The target is a Restriction endonuclease type IV Mrr domain-containing protein from Spirosomataceae.

Target sequence: MDKTKHIEKTIAWAQKNGFDNIKADIEGYDQPFAYERAADQQKFTPDVTGVSYSKKCFFEVTLKALDSQNSITKLTLLNELAKIKNSRLYLMAPTGNLKYAKEILETASLTNAEVVRI

Starting binder, a nanobody numbered sequentially along the chain: QVQLVESGGGLVQAGGSLRLSCAASESLDNLLLMGWFRQAPGPEREFVATILPGFGPTYYRNSVKGRFTISRDNAKNTVYLQMNNMKPEDTAVYYCAARRFSNPGSKGGYQYWGQGTQVTVSS

Predicted starting complex, target first:
């Protein structure tokens, strides 16, 4: 499933909500910093990052159809990075994915995250 | 279960250096977080440093930034705390701690702890 249109909506949401220095994992934007897993060199690139009050926040398009161990690992990684940096992870839920995003928030114990409908 | 074995504690003069080691009983790639905490006389352990050992990022308590460095050796399943320019207020029992990746029903925080190693900084 292609995230491109949802990432574009996420960028727009972040801009409207006062985030600047927007980076996004789509063509035409500066790419977010990619986190590399040492064991297998798997790269985890946040879908979008933006800065509010000098704190980098993460925005992840959250789709039930793309649920996997790697997607859960990514969300867990970004949640802990946000927690350590005293910032936030936003789970961006398009139509039909709100319930899934809320379920993941609970089942993966993403205590530094919140769900945003897009 | 993850077992953590600490070593390297001891007595050091103010301004001196000491390196703590924490060997994990399994691959660091299975651990979301490894960190060091310390406890001086008193009820609470305080955060010192943490690393995401599968990924590399590190974080420090403000009072130790620039003096302490947490690092990893994934081949040895070991995390280190290099403590430089030590001060008497660094005197404490130092604990290694670890957290596995979250699964359904897991709460945050550190799940596994070492036995502690005494660090004493004399004037």
């Amino acid at each position: 499933m292609d995230k491109t249109k949802h990432i574009e909506k996420t960028i727009a949401w972040a801009q409207k909500n006062g985030f600047d220095n927007i980076k996004a994992d789509i063509e035409g934007y500066d790419q977010p910093f990619a986190y590399e897993r040492a064991a297998d060199q798997q790269k985890f690139t946040p879908d979008v990052t933006g800065v509010s009050y000098s704190k980098k926040c993460f925005f992840e398009v959250t789709l039930k159809a793309l649920d996997s161990q790697n997607s859960i690992t990514k969300l867990t990684l970004l949640n802990e990075l946000a927690k350590i940096k005293n910032s936030r992870l936003y789970l961006m839920a398009p139509t039909g994915n709100l319930k899934y995003a809320k379920e993941i928030l609970e089942t993966a114990s993403l205590t530094n995250a919140e769900v945003v409908r897009i | 279960q993850v077992q953590l074995v600490e070593s390297g504690g001891g007595l050091v003069q103010a301004g001196g250096s000491l390196r703590l080691s924490c060997a994990a009983s399994e691959s660091l790639d299975n651990l979301l977080l490894m960190g060091w905490f310390r406890q001086a006389p008193g009820p609470e352990r305080e955060f010192v440093a943490t690393i995401l050992p599968g990924f590399g990022p590190t974080y420090y308590r403000n009072s130790v930034k620039g003096r302490f460095t947490i690092s990893r050796d994934n081949a040895k399943n070991t995390v280190y705390l290099q403590m430089n320019n030590m001060k008497p207020e660094d005197t404490a029992v130092y604990y290694c701690a670890a957290r596995r990746f979250s699964n359904p029903g897991s709460k945050g925080g550190y799940q596994y702890w070492g036995q502690g190693t005494q660090v004493t900084v004399s004037s």

Structures and outcomes alike are computed, not measured: each shift in binding described here is a structure prediction model's rating of that variant's interface.

The first candidate carries a single mutation in CDR3, G105S. It scores below the starting design, which stays the current lead. In the lead, the binder's G105 only grazes the target's T107, so there is little contact to lose. With serine, the model no longer places this residue confidently against the target. The lost contact is too slight to explain the drop; perhaps this stretch of loop tolerates a side chain poorly.

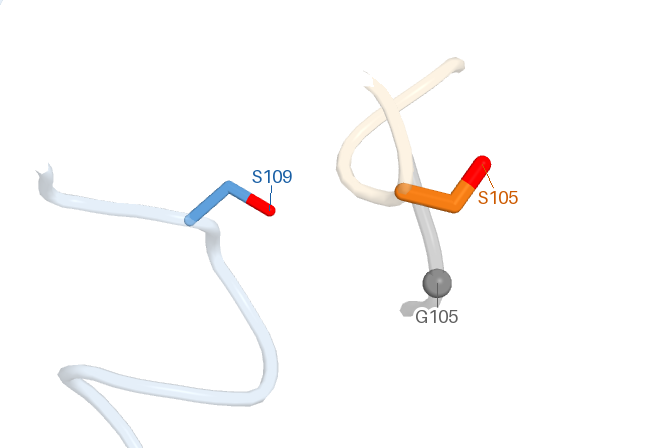
Close-up of G105S near the target's S109, with the old side chain in gray, the new one in orange and the target's residues in blue. Here and below, any dashes link polar atoms that lie close in one sampled model; only those that persist from model to model count as bonds in the text.

Next come two neighbors in CDR2, G54D + F55H. Together they are predicted to be very harmful, and the lead is unchanged. G54 shares a backbone-to-backbone hydrogen bond with the target's A38, while F55 lies against the target's Y35, E36, R37, F44 and L77. Neither replacement is given a trustworthy position. Histidine is more polar than phenylalanine and probably suits F44 and L77 less well, but the pair cannot say which mutation does the damage.

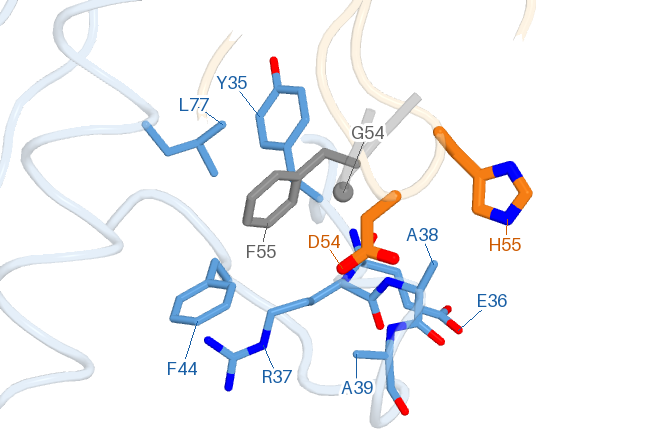
G54D and F55H laid onto the earlier design's pose, with the target's Y35, E36, R37, A38, A39, F44 and L77.

L52V + F101L trims one side chain in CDR2 and another in CDR3. This candidate scores below the current lead, so the starting design is kept. L52 touches the target's L81, and F101 touches the target's T73; in the variant, neither contact is modelled with confidence. Both mutations remove bulk, and F101L also removes an aromatic ring, so a loss of packing is a reasonable inference. The two effects remain tangled.

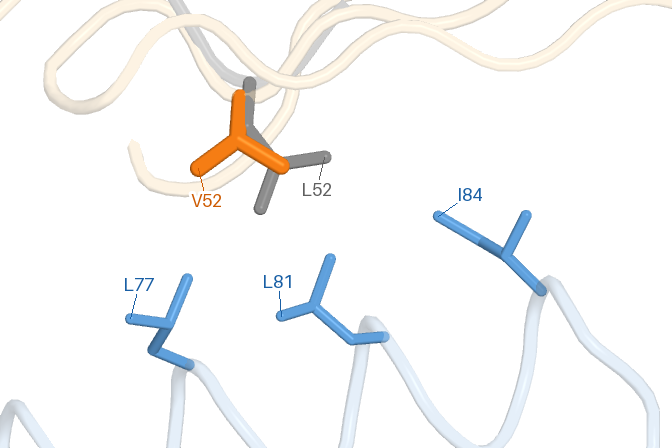
Close-up of L52V, with the target's L77, L81 and I84.

F55M + S106Q returns to CDR2 while also changing CDR3. It falls far below the lead, which again stands. The broad contact of F55 with the target's Y35, E36, R37, F44 and L77 can no longer be relied on, nor can the hydrogen bond from the backbone of S106 to the target's S109. Methionine is apolar but not aromatic, which hints that greasiness alone may not be enough at 55, though S106Q could share the blame.

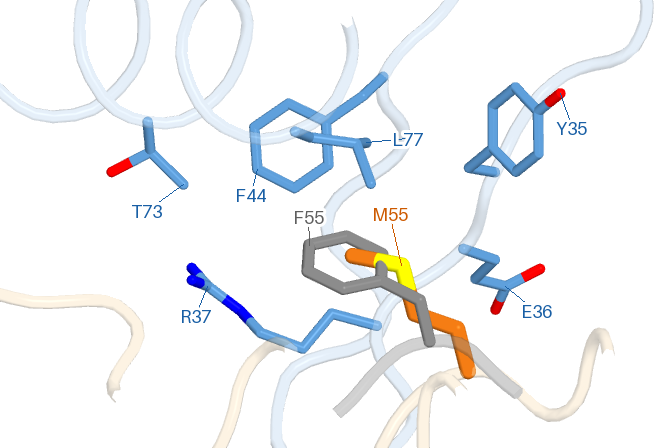
Close-up of F55M, with the target's Y35, E36, R37, F44, T73 and L77.

L32K + S102N pairs a CDR1 mutation with one in CDR3. The prediction is strongly harmful, and the lead does not move. L32 rests on the target's T76 and E80, and the side chain of S102 hydrogen-bonds to the backbone of the target's A108. Both interactions become uncertain in the variant. A lysine near E80 might look attractive on charge, yet any such benefit does not rescue this pair. Which of the two mutations costs more is unresolved.

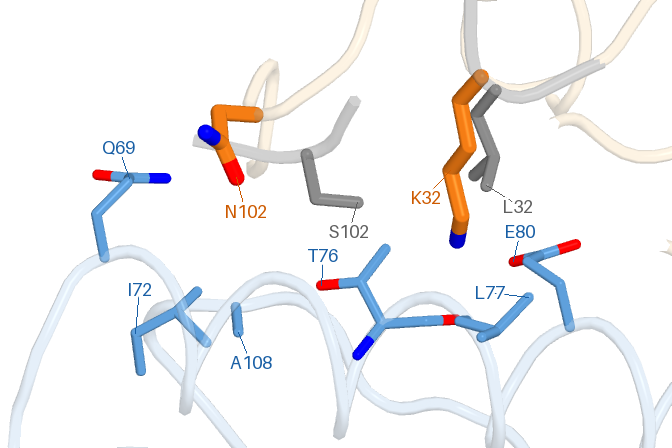
S102N and L32K laid onto the earlier design's pose, with the target's Q69, I72, T76, L77, E80 and A108.

L32H + F55W changes CDR1 and CDR2 at once. It too scores far below the current lead and is set aside. L32 again gives up its contact with the target's T76 and E80, and F55 its contact with Y35, E36, R37, F44 and L77, with no dependable placement for either newcomer. Tryptophan keeps the aromatic character at 55 but is larger, so size may matter there; histidine at 32 is more polar than leucine. Either could be responsible.

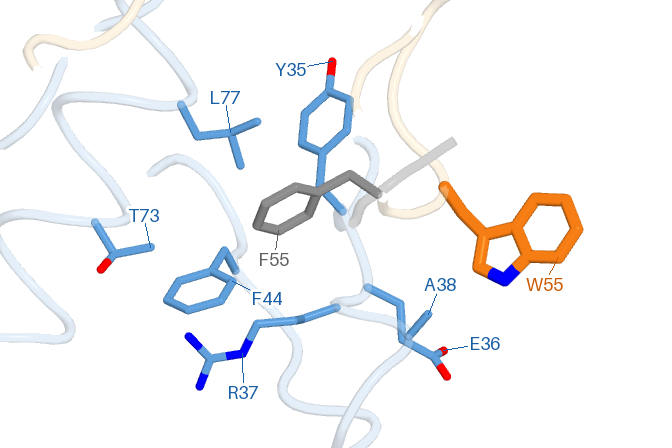
F55W laid onto the earlier design's pose, with the target's Y35, E36, R37, A38, F44, T73 and L77.

S102F is a lone mutation in CDR3. It is predicted to be helpful, scoring above the starting design and becoming the current lead. The serine's side-chain hydrogen bond to the backbone of the target's A108 disappears, and the phenylalanine instead lies against the target's Q69. The likely reason is that a large apolar ring buries more surface here than a small hydroxyl-bearing side chain can.

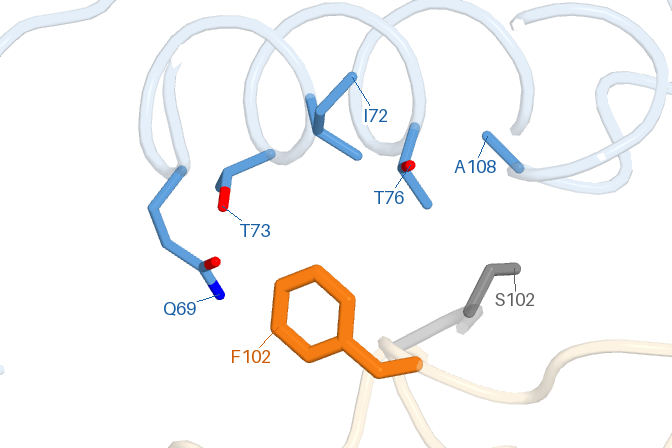
Close-up of S102F, with the target's Q69, I72, T73, T76 and A108.

Y59F, in CDR2, is tested on that new lead. It scores above it and is carried forward. In the S102F design, Y59 touches the target's I84; as phenylalanine, the residue reaches L81, I84 and K85. The only chemical difference is the loss of a hydroxyl, so a less polar ring probably sits more comfortably beside L81 and I84.

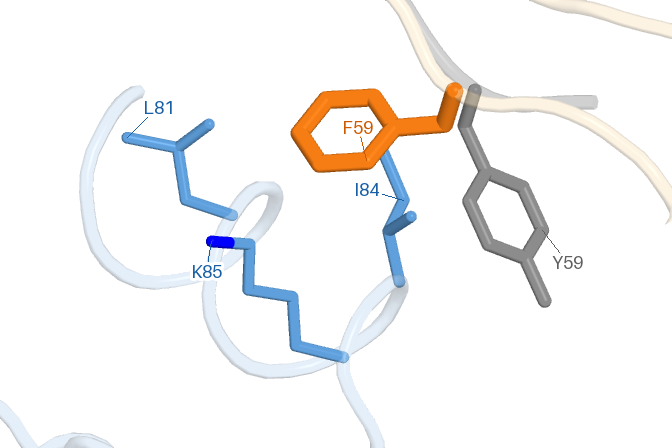
Close-up of Y59F, with the target's L81, I84 and K85.

R99L + K107I removes two positive charges from CDR3. The candidate lands far below the lead, which keeps its place. R99 forms a salt bridge with the target's E80, despite having the like-charged K83 close by. L99 still rests against E80 but cannot pair with its charge. Residue 107 only brushes the target's T111 before and after. Elsewhere L32 gains L77 and F102 gains T73, while P57 loses L81 and F101 loses T76. The missing salt bridge is the likeliest cause, though this pair alone does not prove it.

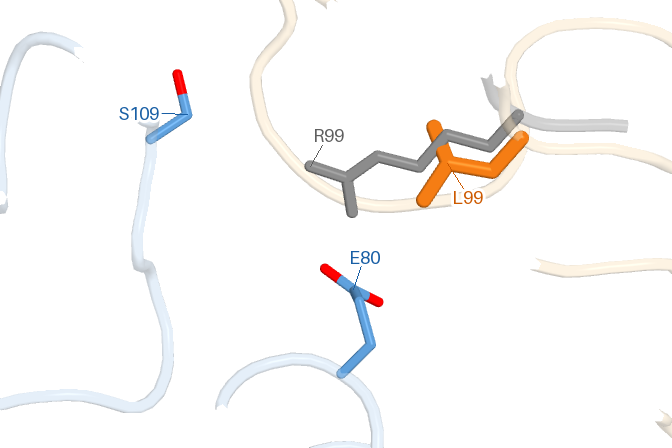
Close-up of R99L, with the target's E80 and S109.

F59Y + F101L puts the tyrosine back in CDR2 and shortens a CDR3 side chain. It is predicted to be very harmful, and the lead stays. Y59 keeps its contacts with the target's L81, I84 and K85, whereas position 101 goes from resting on T73 and T76 to grazing T73. Reverting 59 alone would simply restore the previous lead, a smaller step down, so F101L probably adds harm of its own, perhaps through the loss of its aromatic ring.

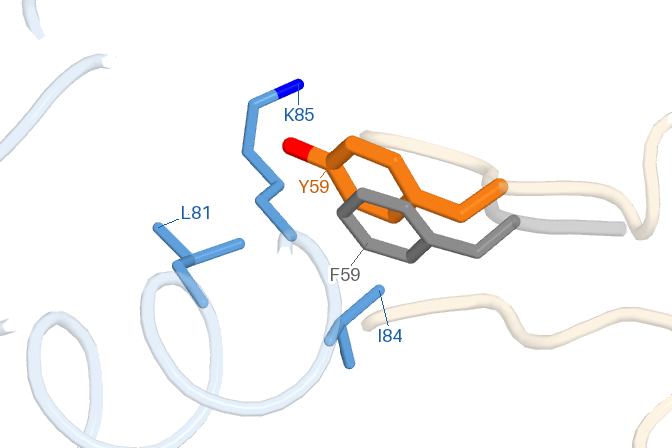
Close-up of F59Y, with the target's L81, I84 and K85.

F101W + G105D makes both of its changes in CDR3. This candidate scores above the current lead and replaces it. W101 keeps the contacts with the target's T73 and T76 and adds L77, as might be expected of a larger aromatic side chain. G105 had only a faint touch on S109, and D105 has no lasting contact; L32 also lets go of T76. The contacts favor the tryptophan as the source of the gain, but the two mutations were not separated.

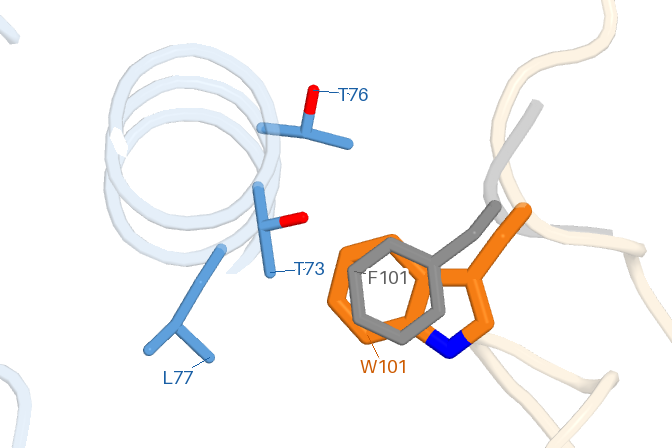
Close-up of F101W, with the target's T73, T76 and L77.

F55Y is a single mutation in CDR2. It scores far below the lead, so F55 is retained. The phenylalanine's contacts with the target's Y35, E36, R37, F44 and L77 are no longer confidently modelled. Because nothing else changes, the loss belongs to this mutation. Tyrosine adds just a hydroxyl, and that extra polarity or bulk is probably unwelcome here.

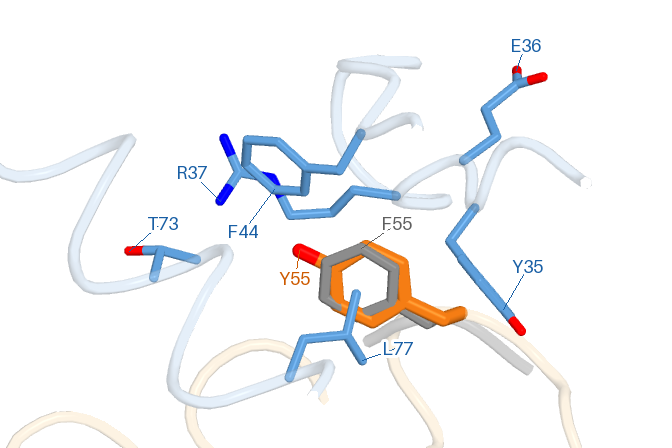
Close-up of F55Y, with the target's Y35, E36, R37, F44, T73 and L77.

L32T, in CDR1, is likewise tried alone. It is predicted to be very harmful, and the lead is unchanged. L32 lies against the target's E80, which T32 only skims. Threonine is smaller and more polar than leucine, so the inference is that this spot needs apolar bulk, even next to a charged residue.

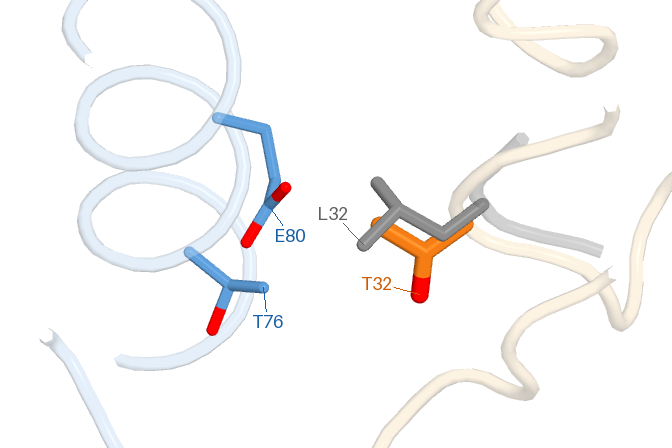
Close-up of L32T, with the target's T76 and E80.

L33V + R99K makes two conservative swaps, one in CDR1 and one in CDR3. Together they look harmless, scoring level with the lead, which is kept. V33 touches the target's E80 just as L33 did, and K99 preserves both the salt bridge with E80 and the closeness to K83. L32 also regains T76. Keeping the positive charge at 99 probably explains why so little changes.

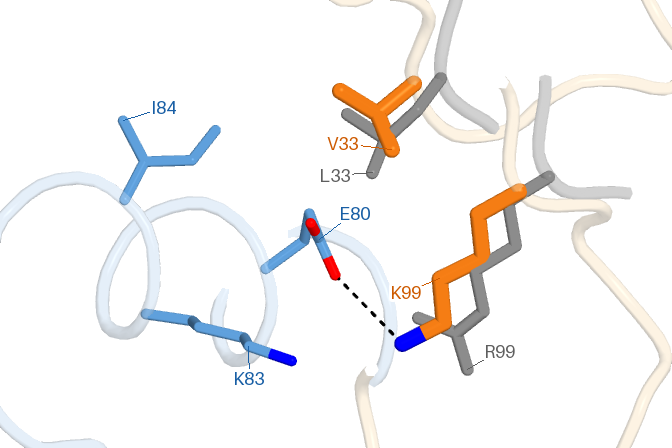
Close-up of R99K and L33V, with the target's E80, K83 and I84.

N103T + G108D alters two more CDR3 positions. It scores above the current lead and takes over. The contacts do not explain why: residue 103 has no lasting contact with the target either way, and the hydrogen bond from the backbone of G108 to the target's K83 is actually lost. The benefit belongs to the pair and cannot be assigned to either mutation.

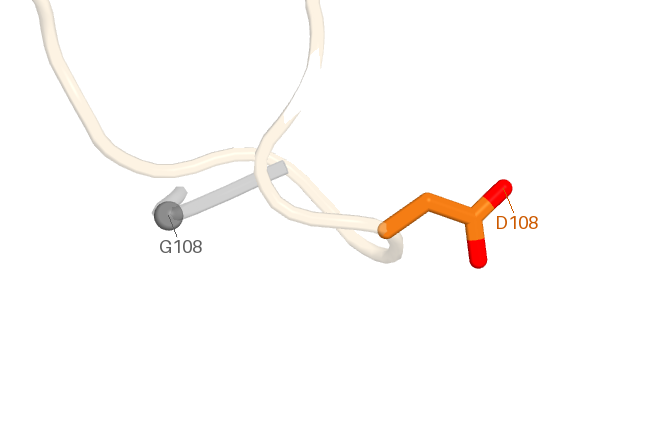
Close-up of G108D, with the old binder laid onto the new pose and no target residue close enough to be drawn.

R99L, in CDR3, is now tested by itself. It falls far below the lead, which is kept. The salt bridge between R99 and the target's E80 is gone, leaving L99 only a light touch on that residue, and P57 loses L81. With no second mutation to share the blame, the loss of positive charge facing E80 is the natural explanation.

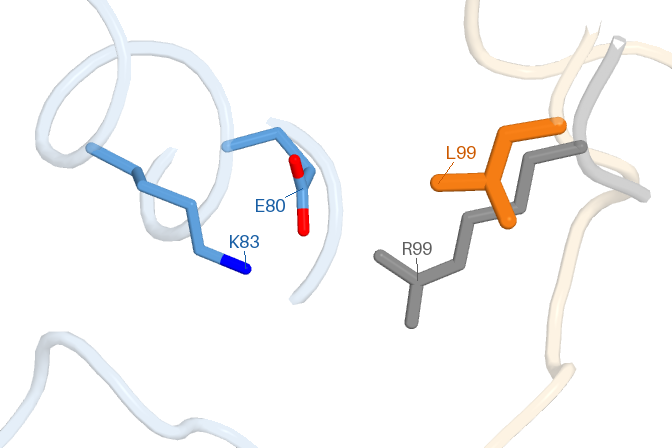
Close-up of R99L, with the target's E80 and K83.

The best design overall is therefore the N103T + G108D candidate. It carries Y59F, F101W, S102F, N103T, G105D and G108D relative to the start, and is predicted to be far better than it, with a confidently modelled interface.

Best design: QVQLVESGGGLVQAGGSLRLSCAASESLDNLLLMGWFRQAPGPEREFVATILPGFGPTFYRNSVKGRFTISRDNAKNTVYLQMNNMKPEDTAVYYCAARRWFTPDSKDGYQYWGQGTQVTVSS

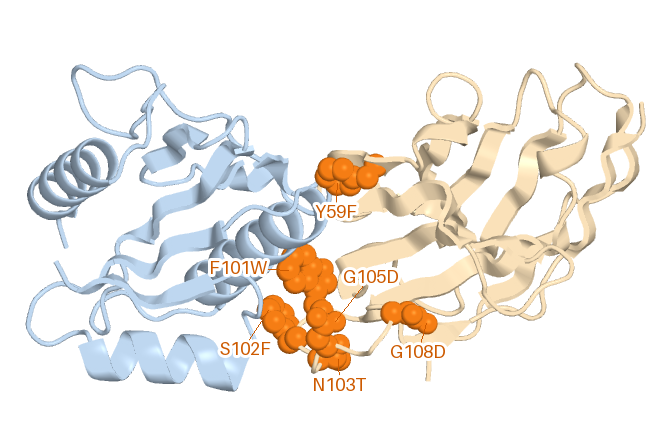
The whole final complex, with the target in pale blue, the binder in pale orange and the side chains that differ from the start as orange spheres.

What the predictions favor on this target is an apolar, largely aromatic surface with one well-placed positive charge. Position 55 is the most demanding: phenylalanine meets the target's Y35, E36, R37, F44 and L77, and every candidate replacing it falls far behind. Only tyrosine was tested alone there; histidine, methionine and tryptophan each came with a partner. Position 32 favors leucine against E80. Threonine alone is very harmful, and lysine and histidine fare badly in company.

At 59, phenylalanine is preferred to tyrosine beside L81, I84 and K85. At 102, phenylalanine outscores serine and, in the final model, reaches Q69, I72 and T73. Position 101 seems to want a large aromatic side chain against T73, T76 and L77, although tryptophan arrived with G105D and leucine was only ever tried in pairs. Position 99 needs a positive charge for E80: arginine serves, lysine appears to be an adequate substitute, and leucine is to be avoided.

Other lessons are looser. Serine at 105 is unfavorable in the starting design, while aspartate there came with F101W. Keeping G54 and L52 is prudent, since their contacts with A38 and L81 persist in the best model, but neither was tested alone. The gain from N103T + G108D is best treated as a property of the pair, and as a reminder that visible contacts do not account for everything in a prediction.